# Fitting a nanobody to a YbaB/EbfC family protein

A site that joins a strand to neighbouring helices poses a mixed chemical problem: backbone groups need hydrogen-bond partners, while nonpolar side chains must be covered without stranding nearby charges. The target here, a YbaB/EbfC family nucleoid-associated protein from Micromonosporaceae, presented such a site to a 120-residue nanobody. All structures and binding effects came from computation rather than measurement.

Target sequence: MTENPLEELHKAYQQQRSLLAELRTQITDITVTAVSTRKEVSVTVNNTGVITDIKFLGSGYKRHNAKELSALVMQTIGEAKGKAQELSAELLAPFLPPGMDARRLMSGTVDVDAIAPPDGPRMPQAVREQLYR

Starting nanobody: DVQLVESGGGLVQAGGSLRLSCAASGFTISEYNLYWGRQAPGKGREWVSFISAKGNITAYASSVKGRFTISRDNAKNTLYLQMNNLKPEDTALYYCAKIGGGSSSGPDSWGQGTQVTVSS

Structure prediction before any mutation:
């Protein structure tokens, strides 16, 4: 017995909304660690680029004066933050409407409810196409 | 043609260890970002671990951080996942994937996977 077409559309929409929420959770759970070229410093950031750890590796860091070490740490921070944004964007890109930059979503300024409202399909065409898969 | 072949899965007791391998052909692993994912029966795919093309950046899901280590051997064109202190909830089909080029690309190639089963 074939189900009501409106019920089938609603089920598909809810399944895709659940997938998007699951993907967002996995992305917000990411931690990224960057290691400097000579493996003297490591920096760990969360998915939004907040620094959660800095470690000095081995003893090579002791050959730097304070100014050099500060510059090395800042460079390593930049690499960690840049990759965190890039990785998160790569995981979200297939689900975004045309023209929306995944990197802006990873700043935390847009949420899944804005893209796929829980009350019904007012979503961009690209998201709707994923629901009918 | 791009191909990724996983191996090293099996049945292991909780608390045990396994090392997974992902042999790549048709591309050079040091030119691409690579990751491990997993899929448990009846669940969606879960992201596990990442390594950058340069190898200097790694990332882990919090559920495996401190227990799993991603690495690679460029000479063998092979990606690895060392899994320690395995738990029943780690039971899944594990696969490696290559992330395509471009700043907005997602995974574009993945293997068939290798089964890991952790018994209590």
């Amino acid at each position: 017995m074939t189900e009501n077409p409106l019920e089938e559309l609603h089920k598909a929409y809810q399944q895709q909304r659940s997938l998007l929420a699951e993907l967002r959770t996995q992305i917000t759970d990411i931690t990224v660690t960057a290691v400097s070229t000579r493996k003297e410093v490591s920096v760990t950031v969360n998915n939004t680029g907040v620094i959660t750890d800095i470690k000095f590796l081995g003893s090579g860091y002791k050959r730097h004066n304070a100014k050099e070490l500060s510059a090395l740490v800042m460079q390593t921070i930049g690499e960690a933050k840049g990759k965190a944004q890039e990785l998160s964007a790569e995981l979200l890109a297939p689900f975004l409407p045309p023209g929306m930059d995944a990197r802006r979503l990873m700043s935390g300024t847009v949420d899944v409810d804005a893209i796929a409202p829980p009350d019904g399909p007012r979503m961009p065409q690209a998201v709707r196409e994923q629901l009918y898969r | 043609d791009v191909q990724l072949v996983e191996s090293g899965g099996g049945l292991v007791q909780a608390g045990g260890s396994l090392r997974l391998s992902c042999a790549a052909s048709g591309f050079t692993i040091s030119e691409y970002n690579l990751y491990w994912g997993r899929q448990a029966p009846g669940k969606g795919r879960e992201w596990v671990s990442f390594i950058s093309a340069k190898g200097n950046i790694t990332a882990y899901a919090s559920s495996v951080k401190g227990r799993f280590t991603i690495s690679r051997d460029n000479a063998k064109n092979t990606l690895y996942l060392q899994m320690n202190n395995l738990k029943p909830e780690d039971t899944a089909l594990y696969y490696c994937a290559k992330i395509g080029g471009g700043s907005s690309s997602g995974p574009d190639s993945w293997g068939q996977g290798t089964q890991v089963t952790v018994s209590s």

Numbering ran sequentially along each chain, not by an antibody scheme. Each mutant was made from, and compared with, the best design so far, called the template.

## A to K at position 59

The binder with K59 was a far weaker predicted hit than the template. A59, in CDR2, had rested against target V32, and the mutant could not be placed reliably. A long, charged side chain probably did not fit there.

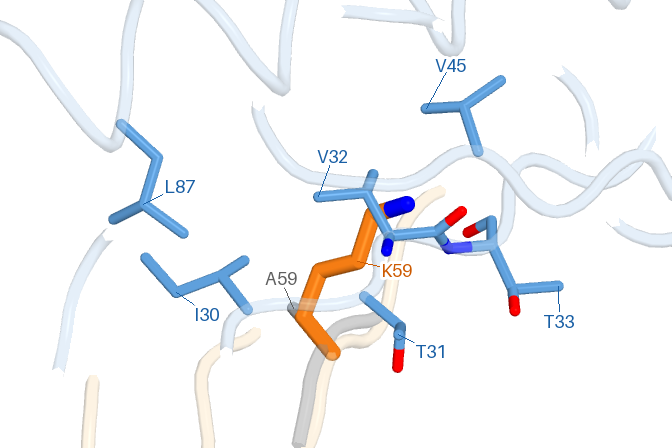
A to K at position 59, overlaid on the earlier pose, with the old side chain gray, the new orange, and target I30, T31, V32, T33, V45 and L87 blue. The close-ups each come from a single predicted structure, whose polar contacts are dashed; the description keeps to bonds found in a majority of the models.

## T to N at position 58, S to Q at position 103

Introducing N58 and Q103 weakened predicted binding and left the pose uncertain. T58 had paired backbones with target T33, whereas S103 in CDR3 had no stable contact. Asparagine may have supported the strand less well, although neither swap was isolated.

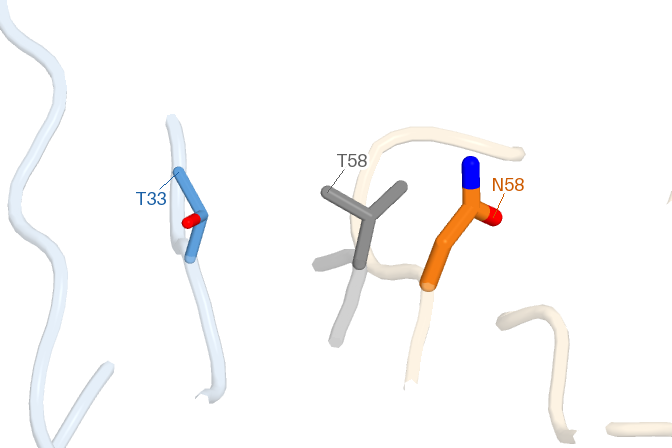
T to N at position 58, beside target T33.

## I to L at position 57, S to E at position 103

For L57 with E103, predicted binding was much lower. I57 had lain against target A34, E79 and K83, and no dependable pose remained. Leucine's different branching, or added negative charge near an acidic helix, could have been responsible.

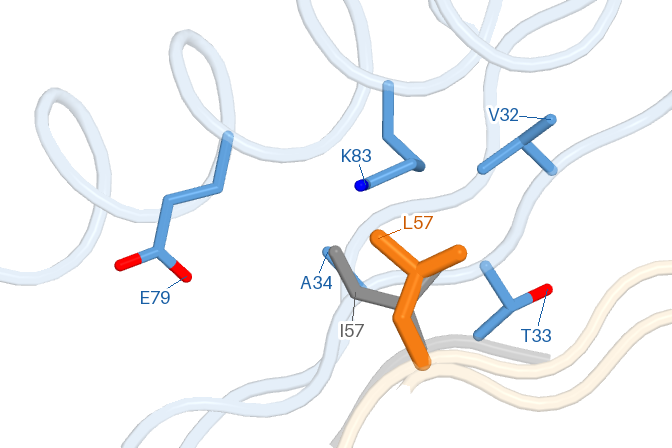
I to L at position 57, near target A34, E79 and K83.

## I to V at position 57

When V57 was introduced, the modelled complex was tighter, and this mutant became the template. Valine kept target A34 and K83 but released E79. Binder N56 gained a hydrogen bond to the backbone of target V35, while binder F50 lost K83. A smaller, still β-branched residue plausibly let the strands settle together.

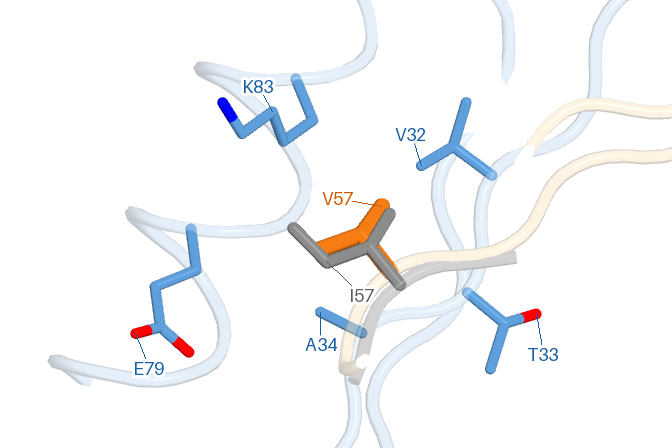
I to V at position 57, near target A34, E79 and K83.

## T to L at position 58, S to K at position 105

L58 with K105 probably impaired binding, according to the prediction. Position 58 retained its backbone bond to target T33, and position 105 still grazed target E90 and A93, so the contacts did not explain the loss.

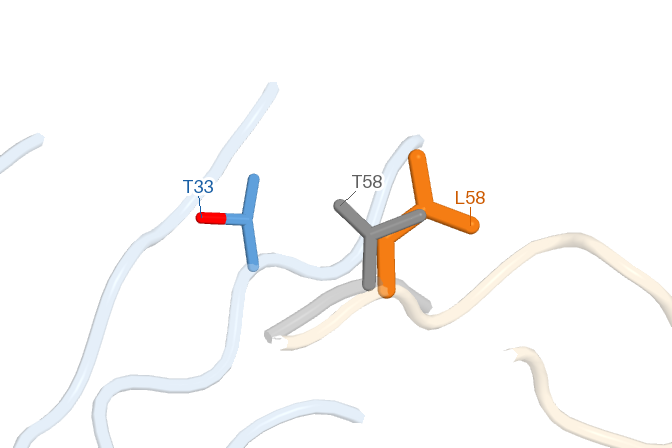
T to L at position 58, beside target T33.

## V to I at position 57, G to Y at position 102

I57 with Y102 was expected to weaken the complex. Isoleucine regained target E79 and binder F50 regained target K83, while tyrosine found no lasting partner. The result agreed with the earlier preference for valine.

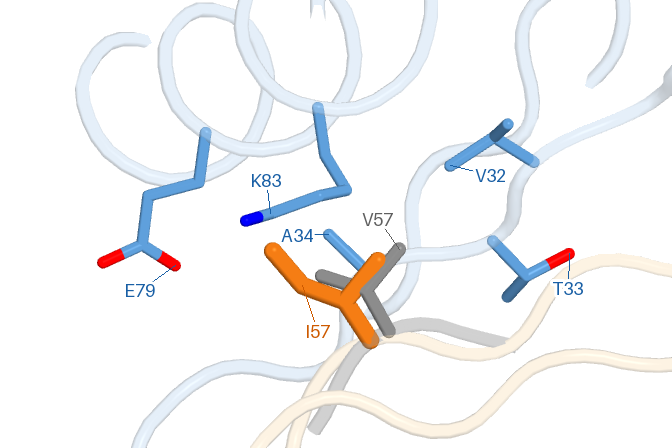
V to I at position 57, near target A34, E79 and K83.

## F to S at position 50, I to T at position 99

The binder with S50 and T99 was a weaker predicted hit. Packing of F50 against target L87, and of I99 against target E90, dwindled to glancing contact. The smaller, polar replacements presumably covered the helix less well.

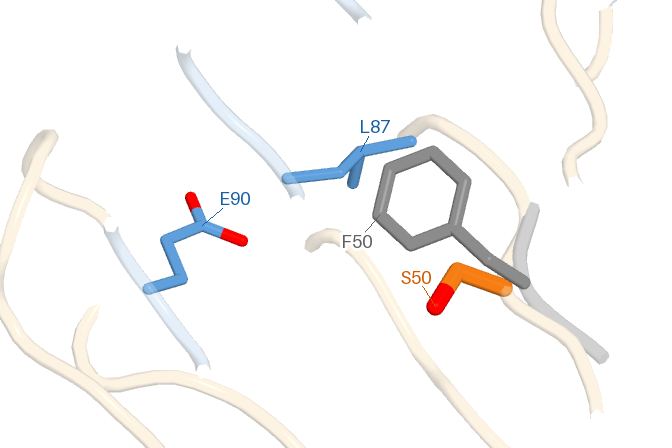
F to S at position 50, near target L87 and E90.

## V to I at position 57, I to P at position 99

I57 with P99 weakened computed binding. Position 57 still met target A34 and K83, but proline gave up the contact with target E90. Either the restored isoleucine or a constrained CDR3 backbone could have contributed.

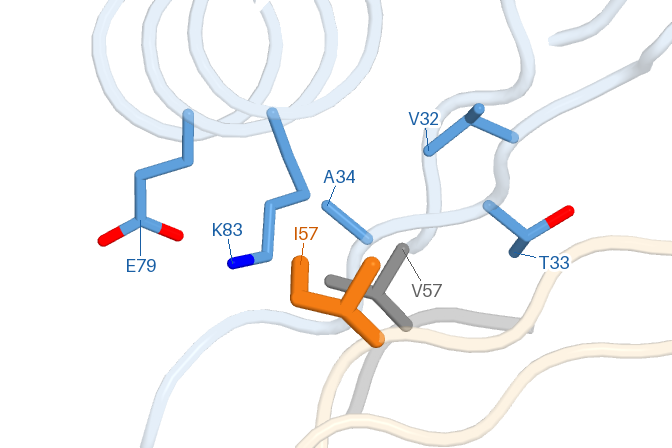
V to I at position 57, near target A34 and K83.

## G to P at position 102, D to P at position 108

For P102 with P108, predicted binding was higher, and both were carried forward. Neither position held a steady target contact before or after. Elsewhere, binder N33 gained a hydrogen bond to target E86, and binder F50 recovered target K83. The prolines may have acted indirectly by restricting CDR3.

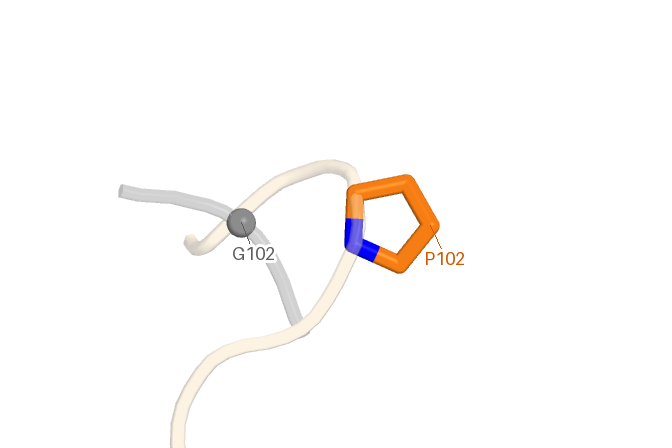
G to P at position 102, with no target residue close enough to draw.

## I to G at position 99, G to S at position 106, P to G at position 107

With G99, S106 and G107 introduced, the modelled complex was tighter, giving a new template. Position 99 now only brushed target E90, while the previously detached positions 106 and 107 skimmed target A93 and P94. Binder Y35 gained packing against target L87 and E90, suggesting that the remodelled loop made room for its ring.

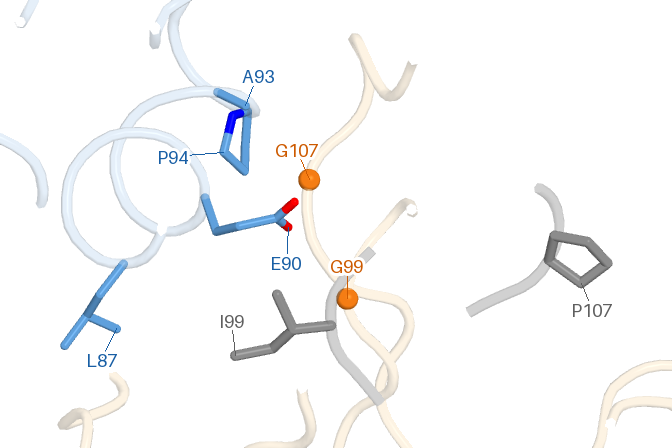
I to G at position 99 and P to G at position 107, near target L87, E90, A93 and P94.

## V to I at position 57, G to P at position 100, P to D at position 108

I57, P100 and D108 together were predicted to impair binding severely. Position 57 kept its partners. Proline, which lacks an amide hydrogen, replaced the G100 backbone bond to target E90 with packing, and D108 lost the contact that P108 had by then made with E90. The bond from binder N33 to target E86 also disappeared.

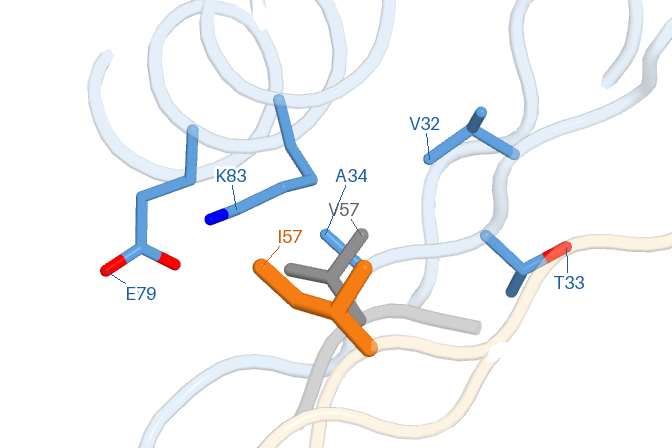
V to I at position 57, near target A34 and K83.

## V to I at position 57, S to Y at position 103, G to K at position 107

I57, Y103 and K107 were expected to weaken the complex greatly. Position 57 kept its partners and Y103 newly grazed target E90, but K107 lost glycine's light contacts. Binder Y35 and W47 both came off target L87, so poorer nonpolar burial was a plausible cause.

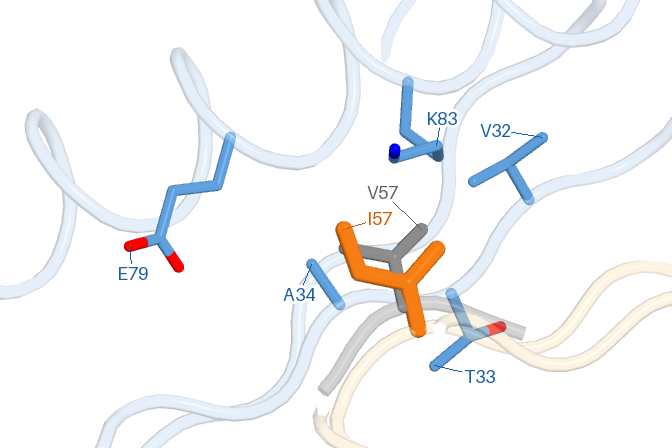
V to I at position 57, near target A34 and K83.

## L to M at position 34, A to G at position 53, S to G at position 105

The binder with M34, G53 and G105 was a stronger predicted hit and became the template. Positions 34 and 53 remained without steady contacts, and 105 still brushed target A93. Binder N33 gained a hydrogen bond to target K83 as binder G100 lost its bond to target E90. The benefit seemed indirect and could not be assigned to one swap.

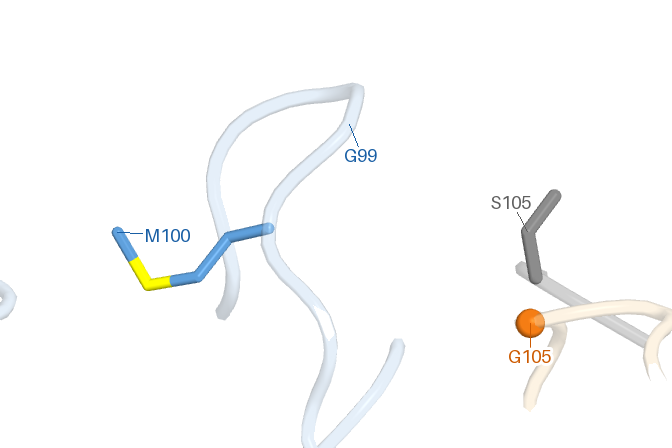
S to G at position 105, near the target's G99 and M100.

## K to D at position 54

D54 left predicted binding about unchanged, and the template kept K54. The salt bridge to target E79 vanished, along with bonds from binder N56 to target V35 and E79, while binder G100 regained target E90. The salt bridge was apparently dispensable or compensated.

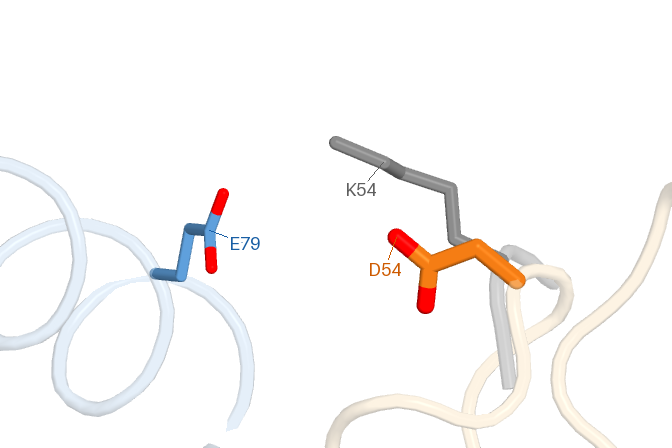
K to D at position 54, near target E79.

## S to E at position 52, T to S at position 58, P to H at position 108

For E52, S58 and H108, predicted binding was far lower. The original residues had respectively met target K83, paired with T33 and grazed E90. Without a reliable pose, the damage could not be apportioned.

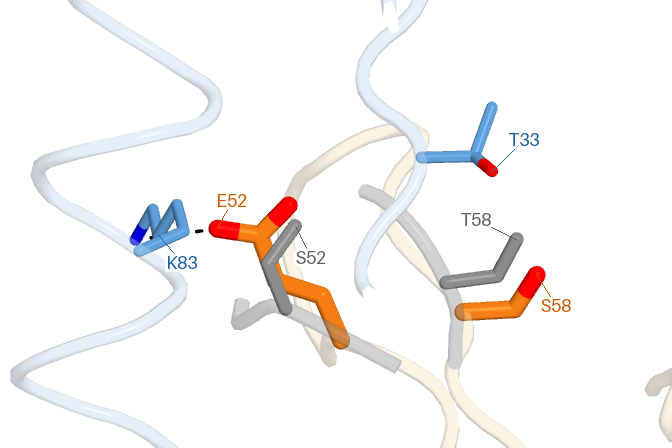
T to S at position 58 and S to E at position 52, near target T33 and K83.

## F to Y at position 50, G to K at position 99

When Y50 and K99 were introduced, the modelled complex was much weaker. Tyrosine kept target L87 but lost K83. Lysine bonded to the backbone of target E90, yet binder Y35 lost its packing there, and binder N33 lost its bond to target K83. The added bulk may have displaced more useful contacts.

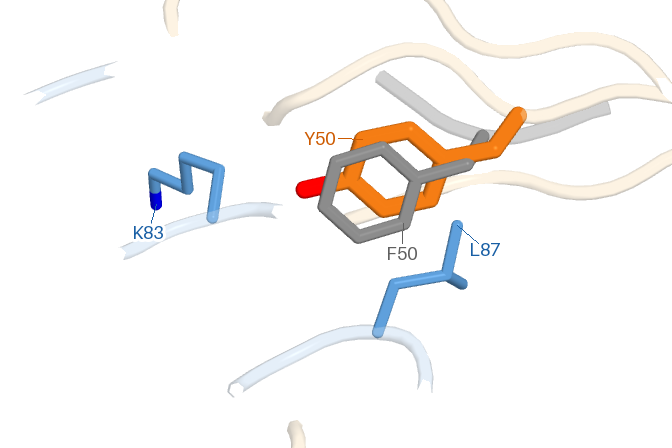
F to Y at position 50, near target K83 and L87.

## F to D at position 50, A to Y at position 59, G to N at position 99

D50, Y59 and N99 were predicted to impair binding severely, and no credible pose emerged. Aspartate put charge where F50 had covered target K83 and L87, tyrosine probably crowded target V32, and asparagine added bulk beside target E90.

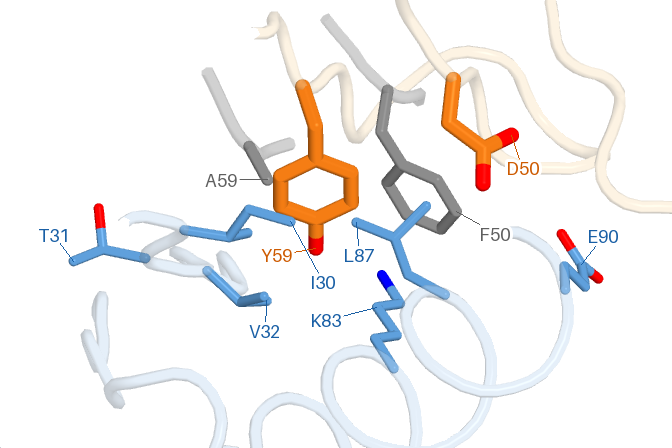
A to Y at position 59 and F to D at position 50, near target V32, K83 and L87.

## What the target asked of a binder

The best design was the template that acquired M34, G53 and G105 while retaining V57, G99, P102, S106, G107 and P108. Its predicted binding was far better than that of the starting nanobody, and its interface was modelled with confidence.

Final sequence: DVQLVESGGGLVQAGGSLRLSCAASGFTISEYNMYWGRQAPGKGREWVSFISGKGNVTAYASSVKGRFTISRDNAKNTLYLQMNNLKPEDTALYYCAKGGGPSSGSGPSWGQGTQVTVSS

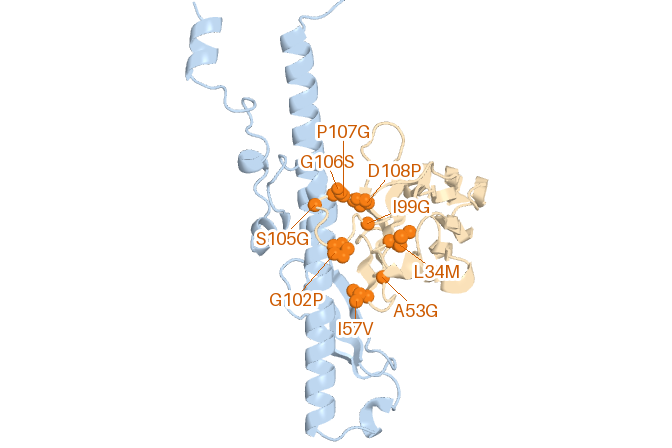
The final complex, with the target pale blue, the binder pale orange and side chains differing from the start as orange spheres.

The predictions favored a CDR2 paired with the target strand, with the backbones of binder N56 and T58 bonded to target V35 and T33, and framework K65 bonded to target T31. Compact side chains suited this stretch: valine over isoleucine at 57 and alanine at 59. Every mutant replacing T58 fared worse, though each carried other swaps.

Against the helices, the favored design placed aromatic Y35, W47 and F50 around target L87, with polar N33 bonding to target K83 and E86. CDR3 appeared to help mainly through its shape, with glycine at 99 and 107 and proline at 102 and 108, all gained in combinations. The predictions argued against bulk or charge at 59 and, less directly, against more polar replacements for F50, proline at 100, or larger residues at 99 and 107.